Our target was an acyl carrier protein from an unclassified Crossiella, with this sequence: MSTVDTLDSYRQELLDTVAEILGDKVQPDDHFLDVRGDSLTAAIINDRLIATRGCGVELSLFFESETLGELADHWASLVTEAKAAESEAVNHG

The starting minibinder had this sequence: LLLLILRLYERIERLLFDPSLQAQVLKFYREVARENKGSGLSIREIIRETRERVYDYVEENYP

Backbone model:
């Protein structure tokens, strides 16, 4: 699996998690409020992301992102950075 | 619409920046999910019950 495929996989994983917790389909162009998201569901979604990949986002970003796709891209980048940092630490230490 | 926006603002601000409240939300969510395991409740119903407990908690502790 290529690096590009991995980022797409993480992006989709966040979108899938949002859809699961809210109980409805979501699209990348939706805003979190468009799909009836709120701070309570943001906290629950973020907890699931942390449990799955070891990192989440600041909860305000669910509302500050223009779209869920933007949010998902940001989270995918954080997961990728965390994995890169893990590899660097292991090689150094 | 304005009143709805103002209420959303209050809940967003409080929950977004209060780690203790965030932990309590997750505790209620896990409790509701556990209590209703095998009951056939949908995720929307579990979230609704969780929200009710959180609102009650906030009214009692953040008047």
């Amino acid at each position: 699996m290529s690096t590009v495929d991995t980022l797409d996989s993480y992006r989709q994983e966040l979108l899938d998690t949002v859809a699961e917790i809210l109980g409805d389909k979501v699209q990348p162009d939706d805003h979190f409020l468009d799909v009836r998201g709120d701070s309570l569901t943001a906290a629950i979604i973020n907890d699931r992301l942390i449990a799955t990949r070891g990192c989440g986002v600041e909860l305000s970003l669910f509302f500050e992102s223009e779209t869920l796709g933007e949010l998902a891209d940001h989270w995918a980048s954080l997961v990728t950075e965390a994995k890169a940092a893990e590899s660097e630490a292991v090689n150094h230490g | 619409l304005l009143l709805l926006i103002l209420r959303l603002y209050e809940r967003i601000e409080r929950l977004l920046f209060d780690p203790s409240l965030q932990a309590q939300v997750l505790k209620f969510y896990r409790e509701v999910a556990r209590e209703n395991k095998g009951s056939g409740l949908s995720i929307r119903e579990i979230i609704r019950e969780t929200r009710e407990r959180v609102y009650d908690y906030v009214e009692e502790n953040y008047p």

Every structure and outcome here came from computation, and none from an experiment.

The first step made three swaps in the binder, L15M, Y29E and V54L: predicted binding deteriorated sharply versus the starting design, which remained the running best. L15, in helix 1, had rested on the target's S39 and L40; Y29, in helix 2, on its I44; and V54, in helix 3, on its L40. The variant could not be placed reliably. A charge facing the nonpolar target residue I44 was a plausible culprit, but the swaps came together.

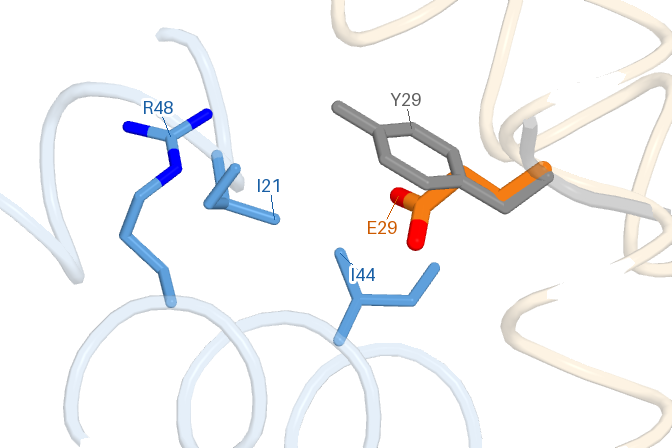
Y29E, overlaid on the earlier pose, with the old side chain gray, the new one orange, and target residues I21, I44 and R48 blue. In every panel, a dashed line is a polar contact in that particular model; a bond that most other predictions lack is treated as absent in the text.

Once V25F was in the sequence, predicted affinity was lower. The valine, in helix 2, had packed against the target's L40, and the phenylalanine version found no convincing binding position. Perhaps the ring was too large for that space.

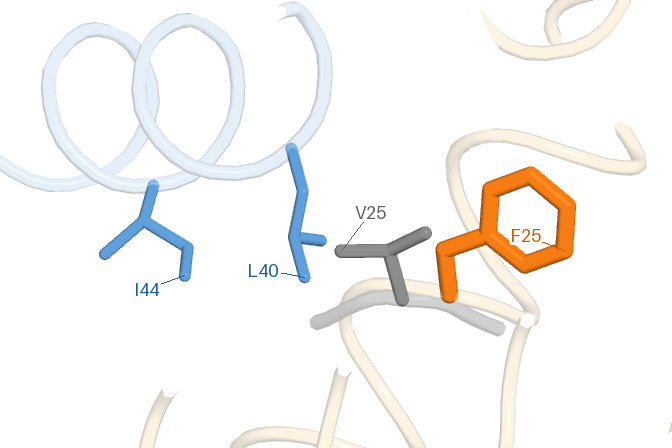
V25F beside the target's L40 and I44.

The computed effect of L16W, V25R and L26N on target engagement was a large reduction. On the target, the binder's L16 had covered S39, L59 and F63, its V25 had met L40, and its L26 had met I44 and D47. No dependable structure emerged, so added bulk, added charge and lost nonpolar surface all remained possible causes.

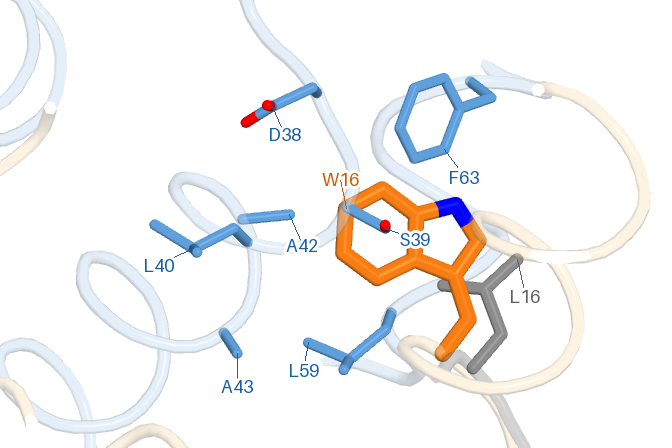
L16W, overlaid on the earlier pose, among target residues including S39, L59 and F63.

Next came L16M, A33L and R51F: binding was predicted to fall far below the running best, and the pose was uncertain. A33 had made no lasting contact, but R51, in helix 3, had formed a salt bridge with the target's D38 while leaning on its L40. Phenylalanine could not supply that charge, which may have contributed.

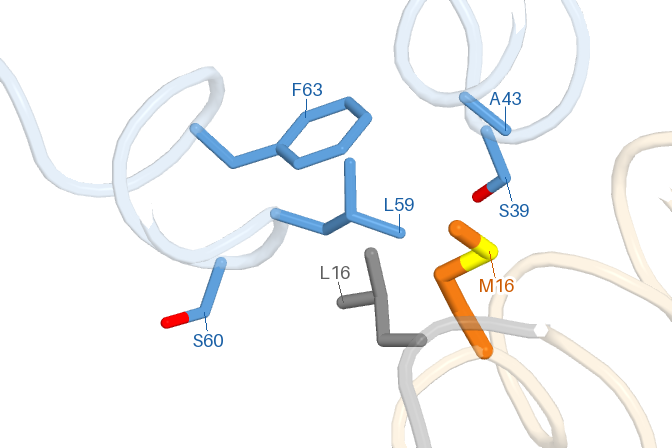
L16M with the target's S39, A43, L59, S60 and F63.

With L16P, V25I and L26D in place, expected affinity was much lower. All three positions had packed against the target, and the variant gave no trustworthy complex. Proline may have disturbed helix 1, and aspartate may have been repelled by the target's D47, though neither was tested alone.

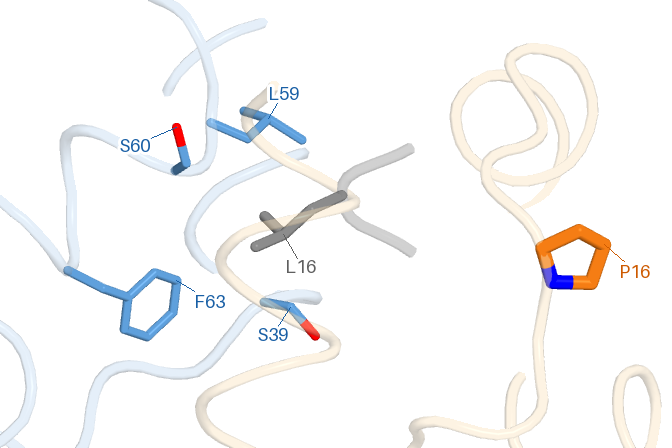
L16P, overlaid on the earlier pose, near the target's S39, L59, S60 and F63.

For L16M, D18F and L26I, modelled engagement was comparable to the running best. M16 kept only the target's S39, I26 kept only its D47, and loop position 18 had no steady contact before or after. The binder's L15 lost its packing, while its Y9 reached the target's D38. Its E13 hydrogen-bonded to the backbone of the target's S39, but also approached the like charge of D38. Gains and losses may have cancelled, and the starting design stayed.

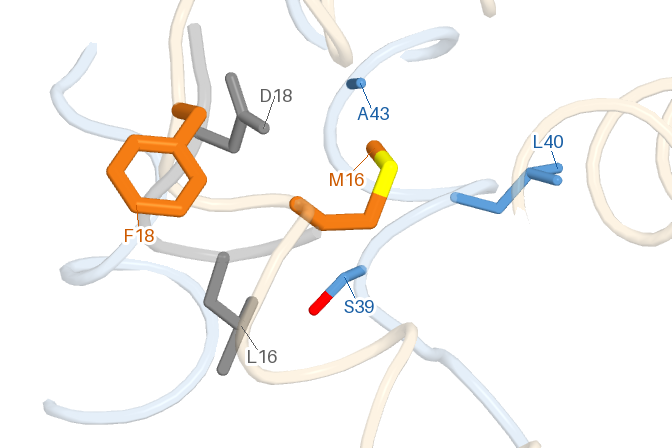
L16M and D18F, with the old binder overlaid on the new pose, and the target's S39, L40 and A43.

Then Y29L, alone: predicted binding deteriorated badly. The tyrosine had lain against the target's I44, and with leucine the binder had no well-defined placement. Since leucine is also hydrophobic, this suggested that the position needed the reach or flat face of a ring.

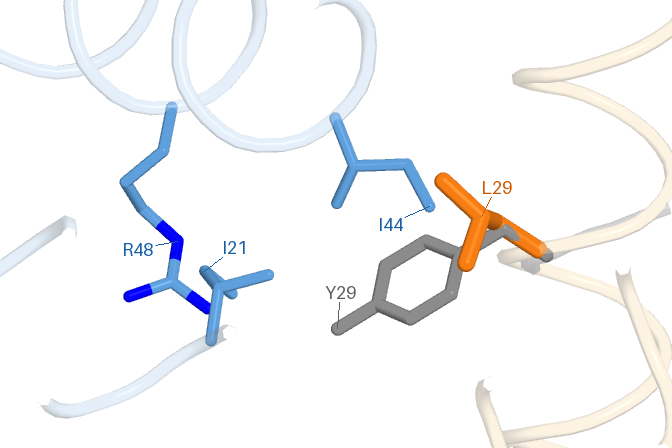
Y29L, overlaid on the earlier pose, near the target's I21, I44 and R48.

Once T50W was introduced, computed affinity was far lower. This threonine in helix 3 had only grazed the target's L40. Tryptophan might have crowded the packing there, but the predicted complex was too uncertain to show it.

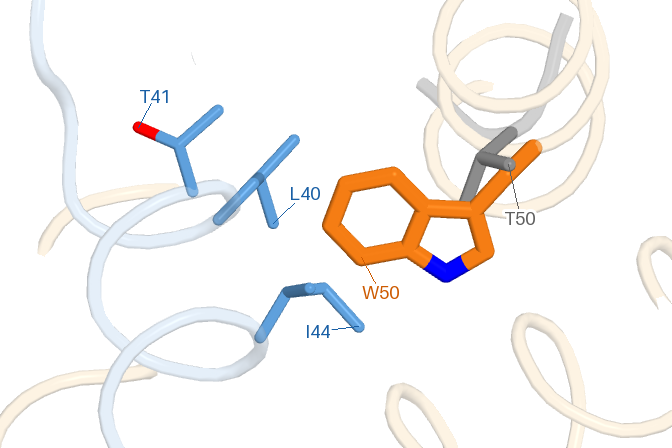
T50W beside the target's L40, T41 and I44.

The predicted effect of I43Q on engagement was an improvement, and the variant became the running best. The isoleucine, in helix 3, had simply touched the target's I21. Glutamine kept that contact, reached the target's G23, and hydrogen-bonded to the backbone of I21. Its amide probably suited this spot, where a target helix ends and backbone groups can be left without partners. Elsewhere, the binder's V25 gained the target's I44, and its I47 gained the target's T41. The binder's R44, however, lost its hydrogen bond to G23 and came near the target's positively charged R36.

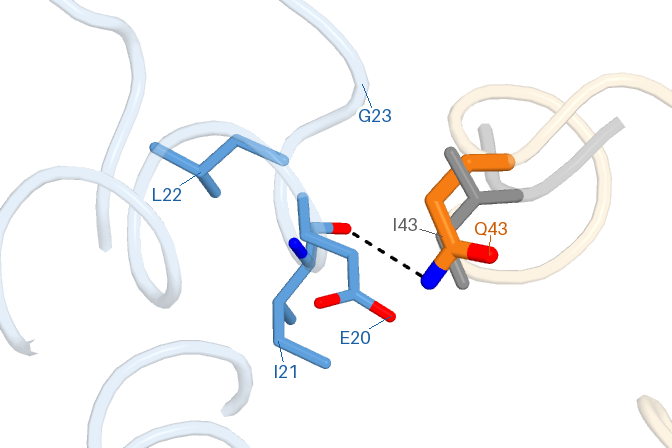
I43Q with the target's E20, I21, L22 and G23.

With Q43 carried forward, the next step was Q22M, L26N and Y29F: modelled binding dropped steeply versus the running best. M22 still touched the target's L59, and F29 met its I21 as well as its I44. N26 stayed against the target's D47 and hydrogen-bonded to the backbone of its A43, but gave up I44. The binder's L16 also lost the target's F63, and its T50 lost the target's L40. The lost nonpolar packing may have outweighed the new bond, though no single swap could be blamed.

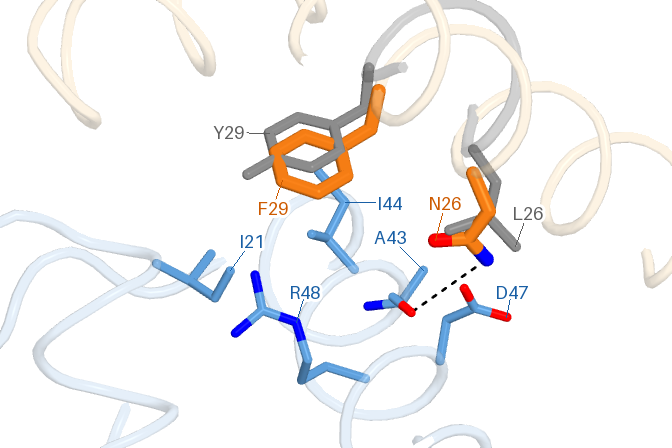
L26N and Y29F near the target's I21, A43, I44, D47 and R48.

With A33L as the only swap, predicted affinity was much lower, and no reliable pose was found. This alanine in helix 2 had no persistent contact with the target, so the contacts did not explain the loss.

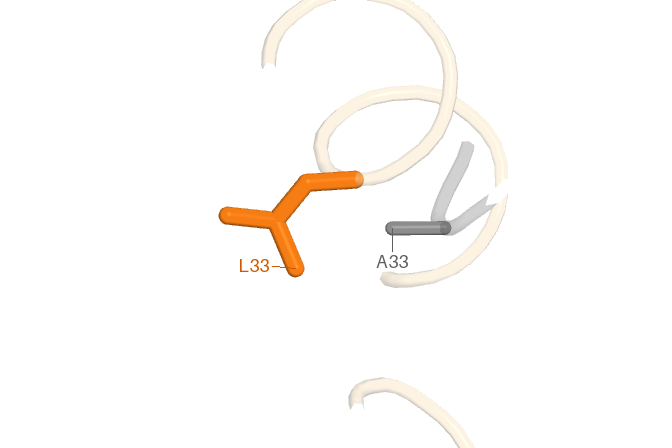
A33L, with no target residue close enough to be drawn.

The expected effect of R51N was greatly reduced engagement. Arginine had offered both a charge for the target's D38 and a long chain to lie against its L40. The variant's position was unresolved, but short, neutral asparagine seemed ill suited to either job.

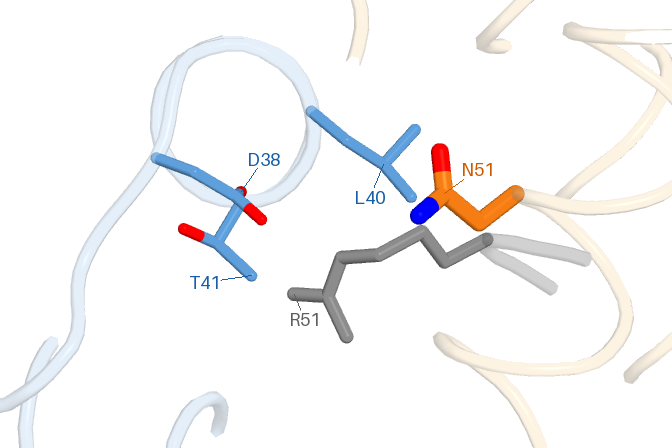
R51N beside the target's D38, L40 and T41.

Next was I47M: binding was predicted to weaken. The isoleucine, in helix 3, had sat on the target's T41, whereas methionine sat on its I44 instead. A compact, branched side chain may have fitted better here than a longer, flexible one.

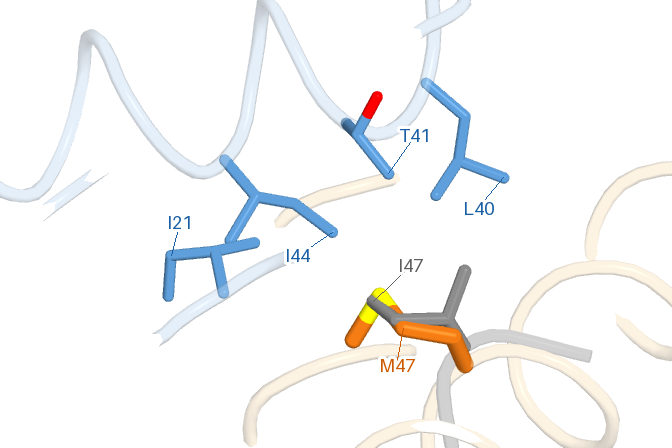
I47M among the target's I21, L40, T41 and I44.

Once Q43K was in the sequence, computed affinity was lower. Lysine formed a salt bridge with the target's E20, but gave up the hydrogen bond to the backbone of its I21 and the packing on its I21 and G23. The charge pair apparently did not make up for glutamine's close fit.

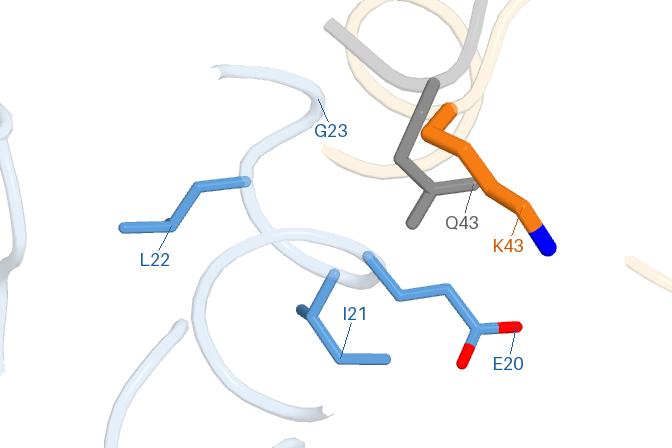
Q43K with the target's E20, I21, L22 and G23.

For T50L, R51W and V54A, predicted engagement was far below the running best. All three original residues had pressed on the target's L40, and R51 had also paired with its D38. No credible complex emerged. Reshaping that cluster and removing its charge were both plausible causes.

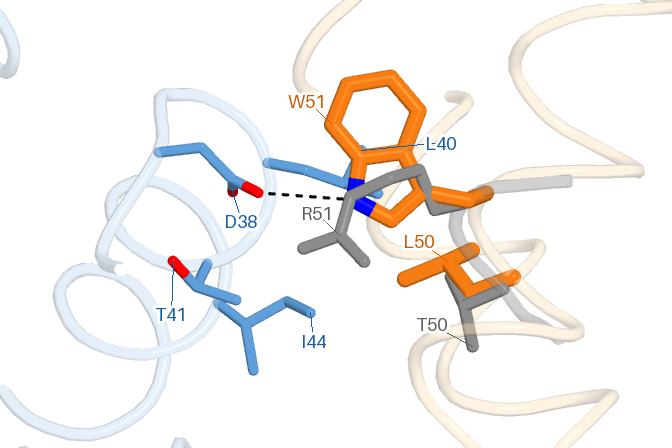
R51W and T50L near the target's D38, L40, T41 and I44.

Then Q22V: predicted binding held steady, and the swap was not kept. The glutamine, in helix 2, had packed against the target's L59, while valine only brushed its A43 and L59. The binder's L16 picked up the target's S60. Either that compensated, or position 22 contributed little.

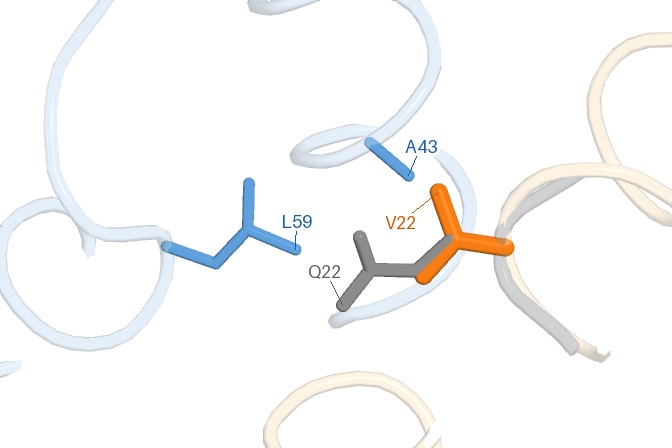
Q22V beside the target's A43 and L59.

Once I12T, L26V and R44K were in, predicted affinity was higher, and all three entered the running best. In helix 1, T12 replaced packing on the target's S39 with a backbone hydrogen bond to it. V26 kept the target's D47 but lost its I44, and the binder's Q22 gained the target's A43. In helix 3, R44 had been close to the like charge of the target's R36, whereas K44 lay against the target's D24 and formed a salt bridge with it. Trading repulsion for attraction was a reasonable explanation, but the credit belonged to the group.

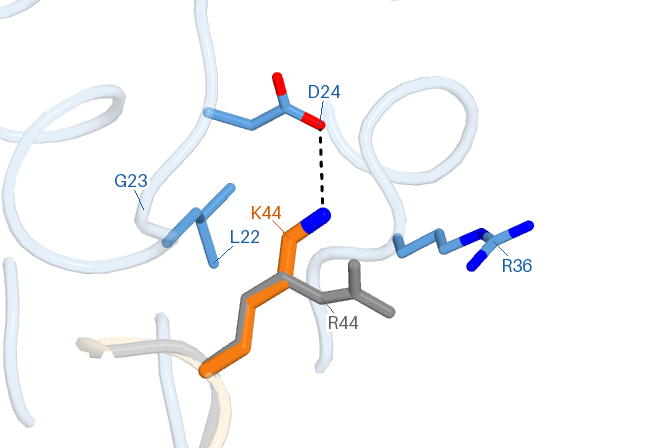
R44K with the target's L22, G23, D24 and R36.

The modelled effect of E10A, R30K and I47M was reduced engagement relative to that running best. Position 10 had no stable target contact either way, and K30 preserved the arginine's salt bridge with the target's D47. M47 again left the target's T41 for its I44. Having done worse alone, I47M was the likeliest cause, though the other swaps may have contributed.

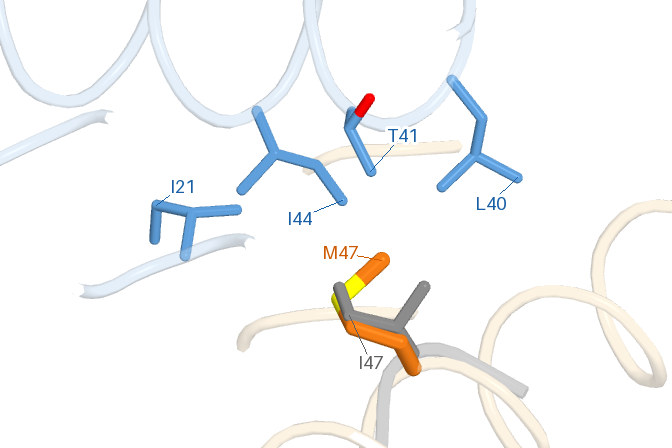
I47M near the target's I21, L40, T41 and I44.

The best design overall therefore carried I12T, L26V, I43Q and R44K. Its predicted binding was far better than that of the start, and its interface was modelled with moderate confidence. Its sequence was: LLLLILRLYERTERLLFDPSLQAQVVKFYREVARENKGSGLSQKEIIRETRERVYDYVEENYP

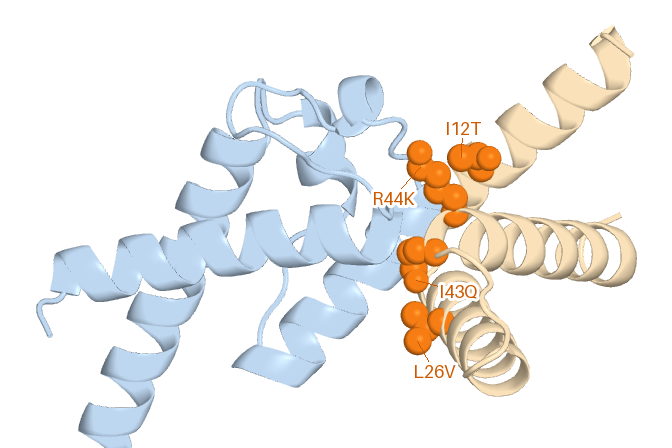
The whole final complex, with the target pale blue, the binder pale orange, and side chains that differ from the start as orange spheres.

So what did this target want from a binder? The predictions favored closely fitted, largely nonpolar packing around the target's L40 and I44, supplied by the binder's L15, V25, Y29 and V54. Single swaps supported a small side chain at 25 and tyrosine over leucine at 29, along with isoleucine over methionine at 47, against the target's T41. The binder's L16 extended the packing to the target's L59 and F63, although positions 15, 16 and 54 were only ever changed in groups. At binder position 26, leucine, isoleucine and valine all appeared in designs that held up, while polar replacements appeared only in groups that fared poorly.

Around that core, the predictions favored well-placed polar partners: arginine at 51 for the target's D38, a positive charge at 30 for its D47, and glutamine at 43 for the backbone of its I21. Lysine at 44, facing the target's D24, and threonine at 12, facing its S39, were favored as part of a set. What they disfavored was extra bulk at binder positions 25, 33 and 50, giving up the ring at 29 or the arginine at 51, and exchanging the snug hydrogen bond at 43 for a salt bridge.